Engineer: The target is the Actinomycetes ubiquinone/menaquinone biosynthesis C-methyltransferase UbiE: MQADAGALPFADGSFDLACSAYGALPFVADPVQVLREVRRVLRPGGRFVFSVTHPIRWAFPDEPGPEGLSVAASYFDRTPYVEQDEQGRAVYVEHHRTLGDRVRDVVAAGLRLVDLVEPEWPAWNSQEWGGWSPLRGNLIPGTAIFVCVRDQ

The starting antibody Fv is: VH: QVQLVQSGAEVKKPGASVKVSCKASGYDFTKFFIHWVRQAPGQGLEWMGYIFPYNGFTKYHQNFKDRVTMTRDTSISTAYMELSRLRSDDTAVYYCARKPHGLHFGGYFLYWGQGTTVTVSS VL: DIVMSQSPSSLSASVGDRVTITCKSSQSLDIIFIGKSLLAWYQQKPGKSPKLLIYWASTRASGVPDRFSGSGSGTDFTLTISSLQPEDFATYYCQQGMGRTTFGQGTKLEIK

This is the structural model for those sequences.
């Protein structure tokens, strides 16, 4: 699929539901344009449900153990995380958006936020990876799920 | 670009200490753990521990816990690994390394220093 | 700690050969939440630091030629070089990214 998330290859009002699990939104400079395109392809009354890594995690280090429970960066520092190739070209970019930023982006795109779900760490998951663990997951949220509706 | 540049080769006698530096550039030094990994001649990679430059927290592998000290100087974006009471089997190349951002779901070392050879001999 | 076992310890092959290297972990590296396995492959040439080739078991790092591919899940993983080139002479390591990091013991690839 060779589609830009800011210009989806679908007609207006094509879907009743769209979903994105840890999708493109943290990786684009213009998340409002992506959300506008999602709105365009939804029918009136259609829903968009998307999840992202919880924005609070930006303030914490990438450590699953107790060292990862100390705030070590500003939640309000929106400097993107960038990885570059040998020619200095960006090959991975992560854009931090606060919870408030995400809500404002949804509203600016013409969607109505009807719910924001912060799931608790599931009891069945004992795995540790990156900054993820039962220790941290039982104390700080890992996921934010936005439930949005196109009204008109 | 992200770079990790290490201090030069060291020759030490048994019982001495060595302190290896790792100077970081191209990113905010305080936001990422610096890991230390060594490789004895003809051997594989052995994780030694890490330091979090923001607050100085460290975790050491049990094999090194009583002999290793990891520190940093945030004013010059430099991490240090000091290994004391050196033995001949501490002869190795010592690397500093950094992982990608955790939202990347990474658990791998994306950036490596060039390595520092430490030779321990009588 | 999760024990990582590589095989073979060494091998010789000719330019143009297809080469496979295997890595087994003492427990599953699958993360159900993201649908990926936390297994990485590194290439290390003599006198150089390791270079990341593959992460998430099968994703090539930037700038890595497409002749390198990774596969596998659970506890069993494979690195494949589809057409060996002279510059592929190196030692290859797998690494698990779960909790405390551990490496395989390495596979030395010699080109005839």
């Amino acid at each position: 699929m060779q589609a830009d998330a800011g210009a989806l290859p679908f007609a207006d009002g094509s879907f009743d539901l769209a979903c994105s699990a840890y999708g493109a939104l943290p990786f684009v400079a213009d998340p409002v344009q992506v959300l506008r395109e999602v709105r365009r392809v939804l029918r009136p009354g259609g829903r968009f449900v998307f999840s992202v890594t919880h924005p609070i995690r930006w303030a914490f280090p990438d450590e699953p153990g107790p060292e990862g429970l100390s705030v070590a960066a500003s939640y309000f520092d929106r400097t993107p995380y960038v990885e570059q190739d040998e020619q200095g070209r960006a090959v991975y970019v992560e854009h931090h958006r606060t919870l408030g930023d995400r809500v404002r982006d949804v509203v600016a795109a013409g969607l109505r936020l009807v719910d924001l779900v912060e799931p608790e760490w599931p009891a069945w998951n004992s795995q540790e990876w990156g900054g993820w663990s039962p220790l941290r997951g039982n104390l700080i949220p890992g996921t934010a799920i936005f439930v949005c509706v196109r009204d008109q | 670009q992200v770079q990790l540049v290490q201090s030069g080769a060291e020759v030490k006698k048994p019982g001495a200490s060595v302190k290896v530096s790792c100077k970081a550039s191209g990113y905010d030094f305080t936001k990422f753990f610096i890991h230390w990994v060594r490789q004895a001649p003809g051997q594989g990679l052995e994780w030694m521990g890490y330091i979090f430059p923001y607050n100085g927290f460290t975790k050491y592998h049990q094999n090194f816990k009583d002999r290793v000290t990891m520190t940093r100087d945030t004013s010059i974006s430099t991490a240090y690994m000091e290994l004391s009471r050196l033995r001949s089997d501490d002869t190795a190349v010592y690397y500093c390394a950094r992982k990608p951002h955790g939202l990347h779901f990474g658990g791998y070392f994306l950036y490596w220093g060039q390595g520092t050879t430490v030779t321990v001999s009588s | 700690d999760i024990v990582m076992s590589q095989s073979p310890s060494s091998l010789s092959a000719s330019v143009g050969d297809r080469v496979t290297i295997t890595c087994k972990s003492s427990q599953s590296l699958d993360i159900i939440f993201i649908g990926k396995s936390l297994l990485a492959w590194y290439q290390q040439k003599p006198g150089k630091s390791p270079k990341l080739l593959i992460y998430w078991a099968s994703t090539r790092a930037s700038g890595v030629p497409d002749r390198f591919s990774g596969s596998g899940s659970g506890t069993d993983f494979t690195l494949t070089i589809s057409s060996l080139q002279p510059e592929d002479f190196a030692t290859y390591y797998c690494q698990q990214g779960m909790g405390r990091t551990t490496f395989g013991q390495g596979t030395k690839l010699e080109i005839k």

Where does it sit?

Analyst: The heavy chain covers target W58, P61 to E63, and Y81, with CDR-H3 reaching E94 and W132. CDR-L1 lies against target W124, Q127 and W129. Numbering is sequential along each chain; binder residues are marked heavy or light, and the rest are the target's. The structures and binding effects, however plausible, are predictions rather than measurements.

Engineer: Assess whether light D30→L damages binding.

Analyst: It doesn't; predicted binding is stable. This position hydrogen-bonds to Q127 through its backbone, which leucine does too. The starting design remains the parent.

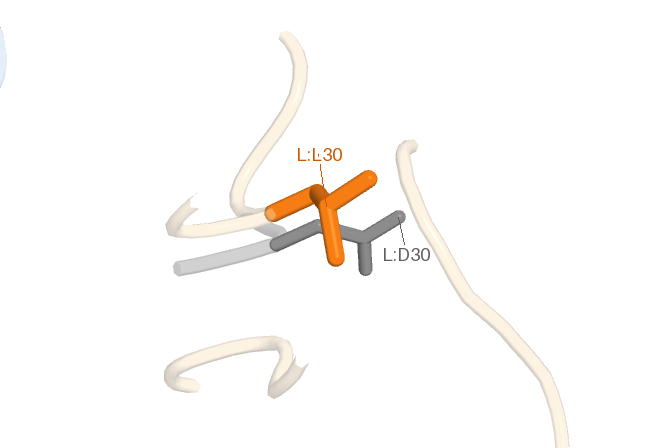
Light D30→L, old side chain gray and new orange, with no target residue (blue in other close-ups) near enough to draw. Here and below, any dashes link polar atoms that lie close in one sampled model; the description keeps to bonds found in a majority of the models.

Engineer: True or false: heavy H101→R with light L38→D would outperform the parent.

Analyst: False, they are predicted to tie, so neither substitution is kept. The arginine retains W58 and Y81 and reaches acidic D62, while the aspartate nearly loses W129. A gain and a loss may cancel.

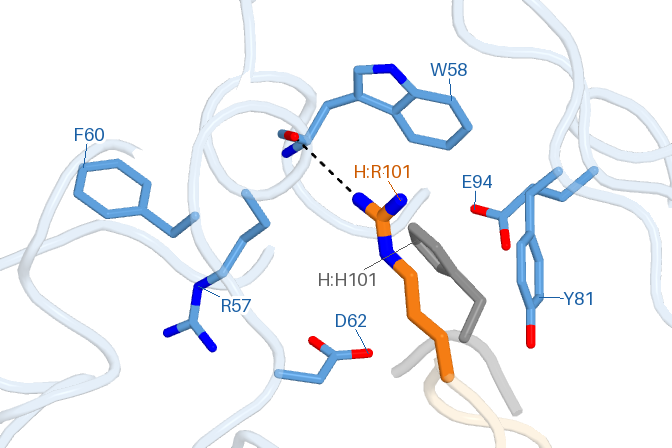
Heavy H101→R near target W58, D62 and Y81.

Engineer: Is the design with heavy F52→L, H101→W and H104→Y plus light I31→F a better binder?

Analyst: No, it is predicted to be poorer. Heavy Y104 gains hydrogen bonds to T53 and light F31 reaches W132, but heavy L52 loses A72, and the salt bridge from heavy K31 to D77 disappears. No single substitution can be blamed.

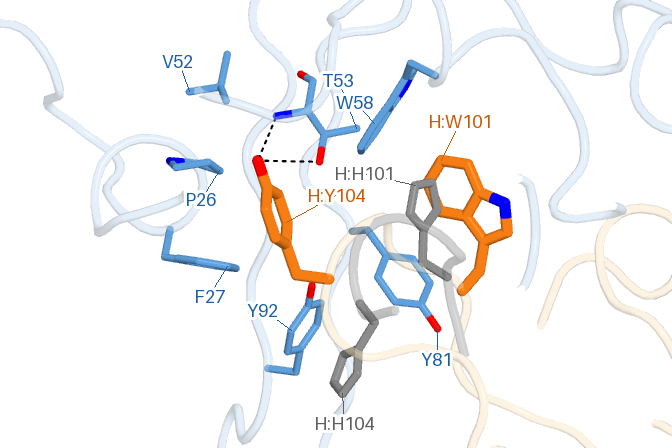
Heavy H104→Y and H101→W among target T53, W58, Y81 and Y92.

Engineer: Does heavy L103→N with light S62→K damage binding?

Analyst: It doesn't; modelled binding holds steady. The asparagine trades contact with W58 for T53 and a hydrogen bond to E94, while the lysine only grazes V91. Polar bonding may offset the lost packing. The parent stays.

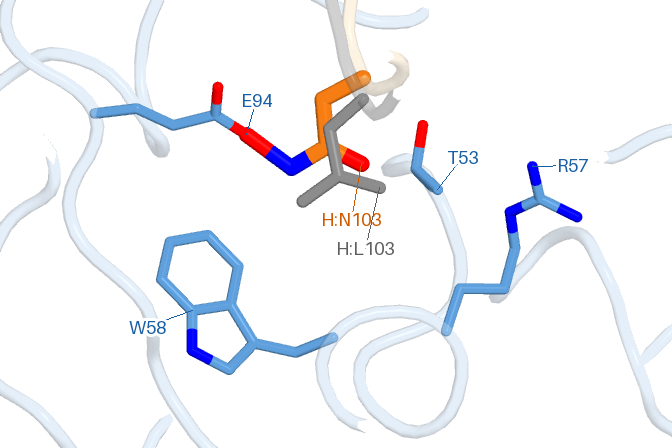
Heavy L103→N beside target T53, W58 and E94.

Engineer: True or false: heavy Y54→V, P100→H and G102→K with light I31→F would beat the parent.

Analyst: False, predicted binding is far worse. Heavy V54 nearly loses A72. Heavy K102 meets W58 but gives up glycine's backbone hydrogen bond to D62, and heavy H101 loses its own to Y81. Replacing proline and glycine together may reshape CDR-H3, though neither change is isolated.

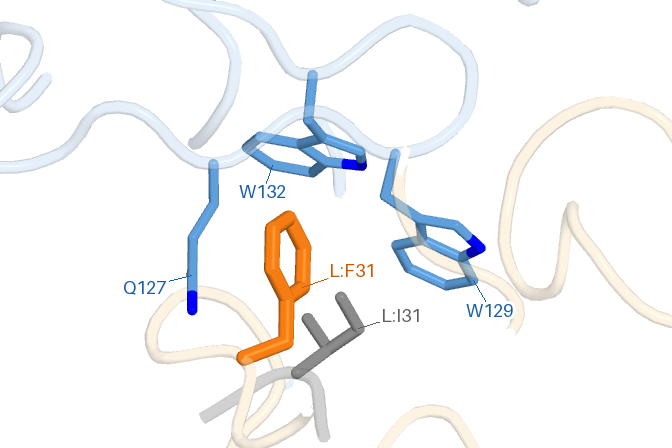
Light I31→F with target Q127, W129 and W132.

Engineer: Does the design with heavy F32→H, F52→Y and L103→E plus light F33→G bind better?

Analyst: No, it is computed to be on par, and is set aside. The new rings at heavy 32 and 52 preserve the old contacts. Heavy E103 leaves W58 and E94 to hydrogen-bond with T53 and touch W132, perhaps compensating as light G33 lets go of W129.

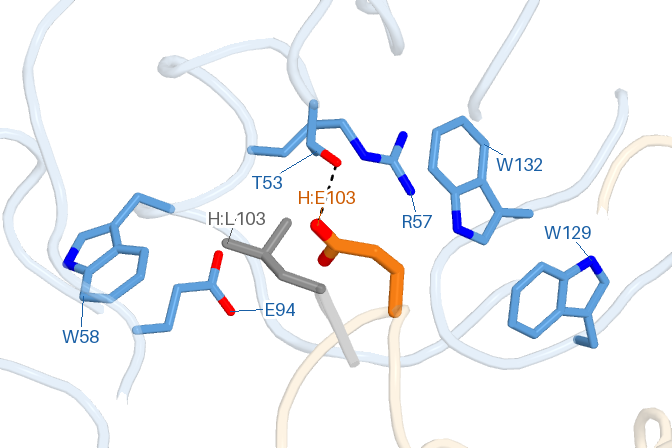
Heavy L103→E among target T53, W58, E94 and W132.

Engineer: Assess whether heavy G102→S with heavy L103→P damages binding.

Analyst: It does; predicted binding suffers. Serine preserves the backbone bond to D62. Proline gains T53 and a backbone bond to W132 but loses leucine's packing against W58 and E94. Its rigid ring may suit this loop poorly, though the pair leaves that uncertain.

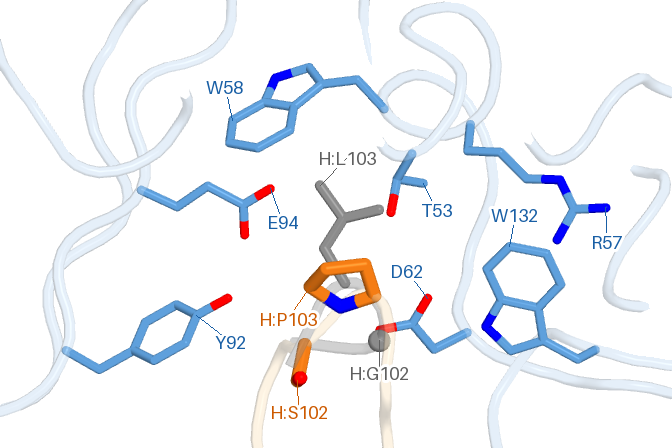
Heavy L103→P and G102→S near target T53, W58, D62 and W132.

Engineer: True or false: light I34→F would outperform the parent.

Analyst: True, it is predicted to bind better. Isoleucine has no stable contact at this CDR-L1 position, whereas phenylalanine rests against Y22. The longer, aromatic side chain probably bridges a gap to the target's ring. This design becomes the parent.

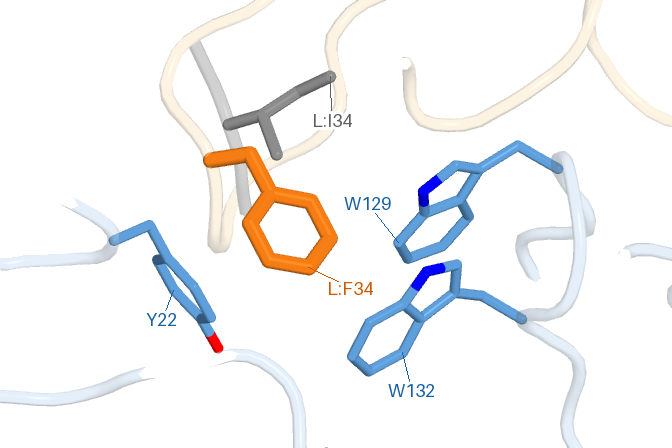
Light I34→F with target Y22, W129 and W132.

Engineer: Is the heavy F105→L version a better binder than this parent?

Analyst: No, their predicted binding is level, and the parent stands. Contact moves from W132 to W129, apparently an even exchange of one hydrophobic surface for another.

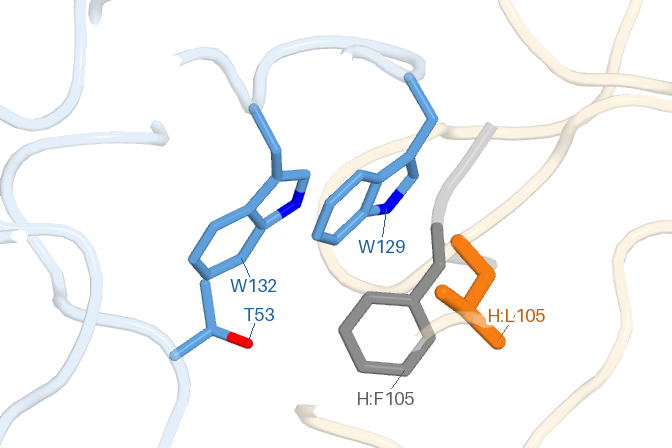
Heavy F105→L beside target W129 and W132.

Engineer: Assess whether heavy F52→I with heavy H101→Y damages binding.

Analyst: It does; computed binding falls sharply. Isoleucine loses the CDR-H2 ring's packing against P61 and A72, tyrosine loses histidine's contact with Y81, and heavy L110 comes away from E83. Loosening separate patches at once may explain the size of the drop.

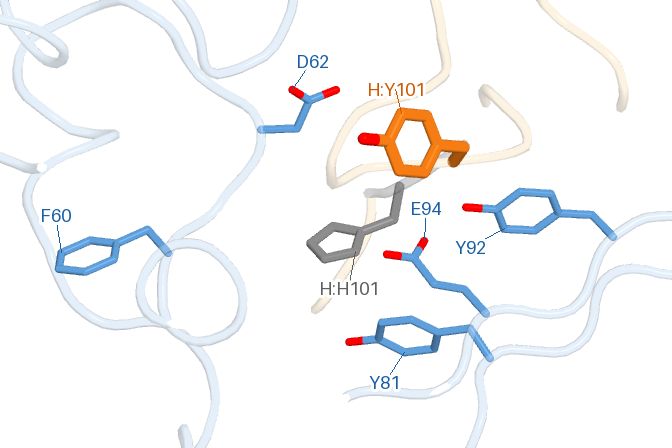
Heavy H101→Y among target D62, Y81, Y92 and E94.

Engineer: True or false: heavy F105→L with light F33→M would outperform the parent.

Analyst: True, stronger binding is expected, and both carry forward. Heavy L105 again shifts to W129. Light F33 only skims the target in the parent, while methionine settles against W129 and W132, perhaps because it can flex. Since the leucine alone ties, methionine appears to make the difference, at least in this pairing.

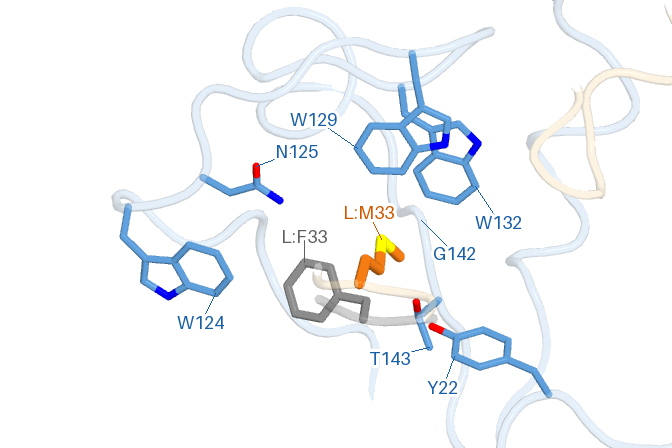
Light F33→M near target Y22, W129 and W132.

Engineer: Is heavy L103→P, alone on the new parent, an improvement?

Analyst: No, it makes a poorer predicted binder. Leucine here touches T53, R57 and W58; proline keeps only W58, and light M33 loses W129. Both designs with this proline fare worse, suggesting that the position needs reach or backbone freedom.

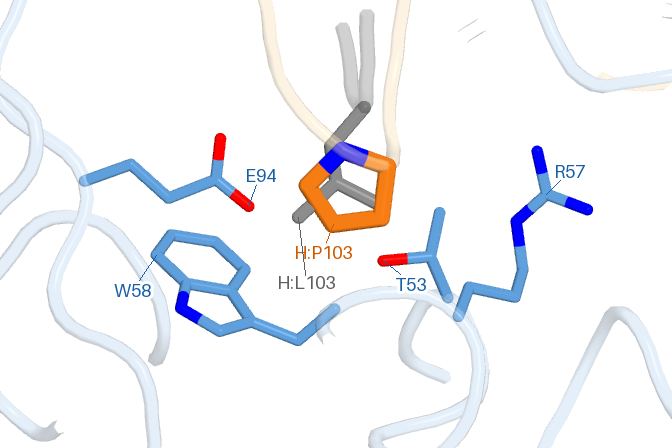
Heavy L103→P beside target T53, R57 and W58.

Engineer: Assess whether heavy H101→R, G102→S and H104→Y with light S37→N damage binding.

Analyst: They don't; predicted binding improves, and all four enter the parent. Heavy R101 gives up W58 but keeps Y81, adding a salt bridge to D62 and a hydrogen bond to the F60 backbone. Heavy 102 and 104 have only glancing contacts in the old parent. Now the serine hydrogen-bonds to D62, G131 and W132, and the tyrosine's backbone to W132. Light 37 stays uninvolved.

The polar network around acidic D62 plausibly explains the gain. Each heavy substitution also appears in an earlier design that ties or loses, so context seems to matter and none earns the credit alone.

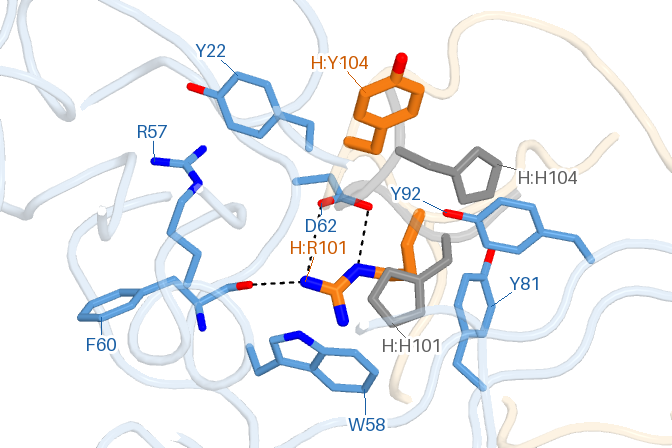
Heavy H101→R and H104→Y among target F60, D62, Y81 and Y92.

Engineer: True or false: heavy F32→I, F33→T and L103→R with light S62→G would outperform the parent.

Analyst: False, it is predicted to underperform. Heavy I32 keeps Y81 and heavy R103 adds a salt bridge to E94. But heavy T33 loses P61 and D62, light G62 loses D85 and V91, and the salt bridges from heavy K31 to D77 and heavy K59 to E63 vanish. The losses seem to outweigh the gains.

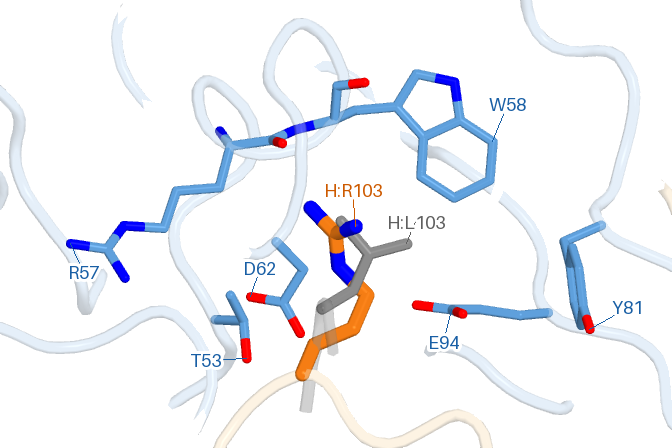
Heavy L103→R with target T53, R57, W58 and E94.

Engineer: Which design comes out best?

Analyst: The one carrying heavy H101→R, G102→S, H104→Y and F105→L with light F33→M, I34→F and S37→N. It is predicted to bind far better than the start, with a confidently modelled interface: VH: QVQLVQSGAEVKKPGASVKVSCKASGYDFTKFFIHWVRQAPGQGLEWMGYIFPYNGFTKYHQNFKDRVTMTRDTSISTAYMELSRLRSDDTAVYYCARKPRSLYLGGYFLYWGQGTTVTVSS VL: DIVMSQSPSSLSASVGDRVTITCKSSQSLDIIMFGKNLLAWYQQKPGKSPKLLIYWASTRASGVPDRFSGSGSGTDFTLTISSLQPEDFATYYCQQGMGRTTFGQGTKLEIK

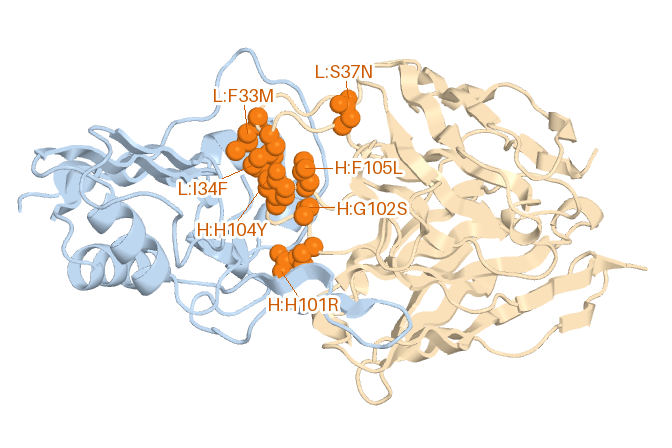
The final complex, target pale blue and binder pale orange, with side chains changed from the start as orange spheres.

Engineer: What does this target want from a binder?

Analyst: The predictions favor hydrophobic side chains against the aromatic patch of Y22, W129 and W132: phenylalanine at light 34 and flexible methionine at light 33. Around D62 they favor polar partners, with arginine at heavy 101 and serine at heavy 102 alongside heavy Y104, and the backbone bond to Y81 intact.

They also favor keeping rings at heavy 33 and 52 against P61, and the salt bridges from heavy K31 and K59 to D77 and E63, though that evidence comes from combined substitutions. Heavy 103 keeps leucine against W58, although designs with asparagine or glutamate there tie. The predictions argue against proline at that position, against combinations that pull heavy 101 off Y81, and against adding contacts at the expense of established ones.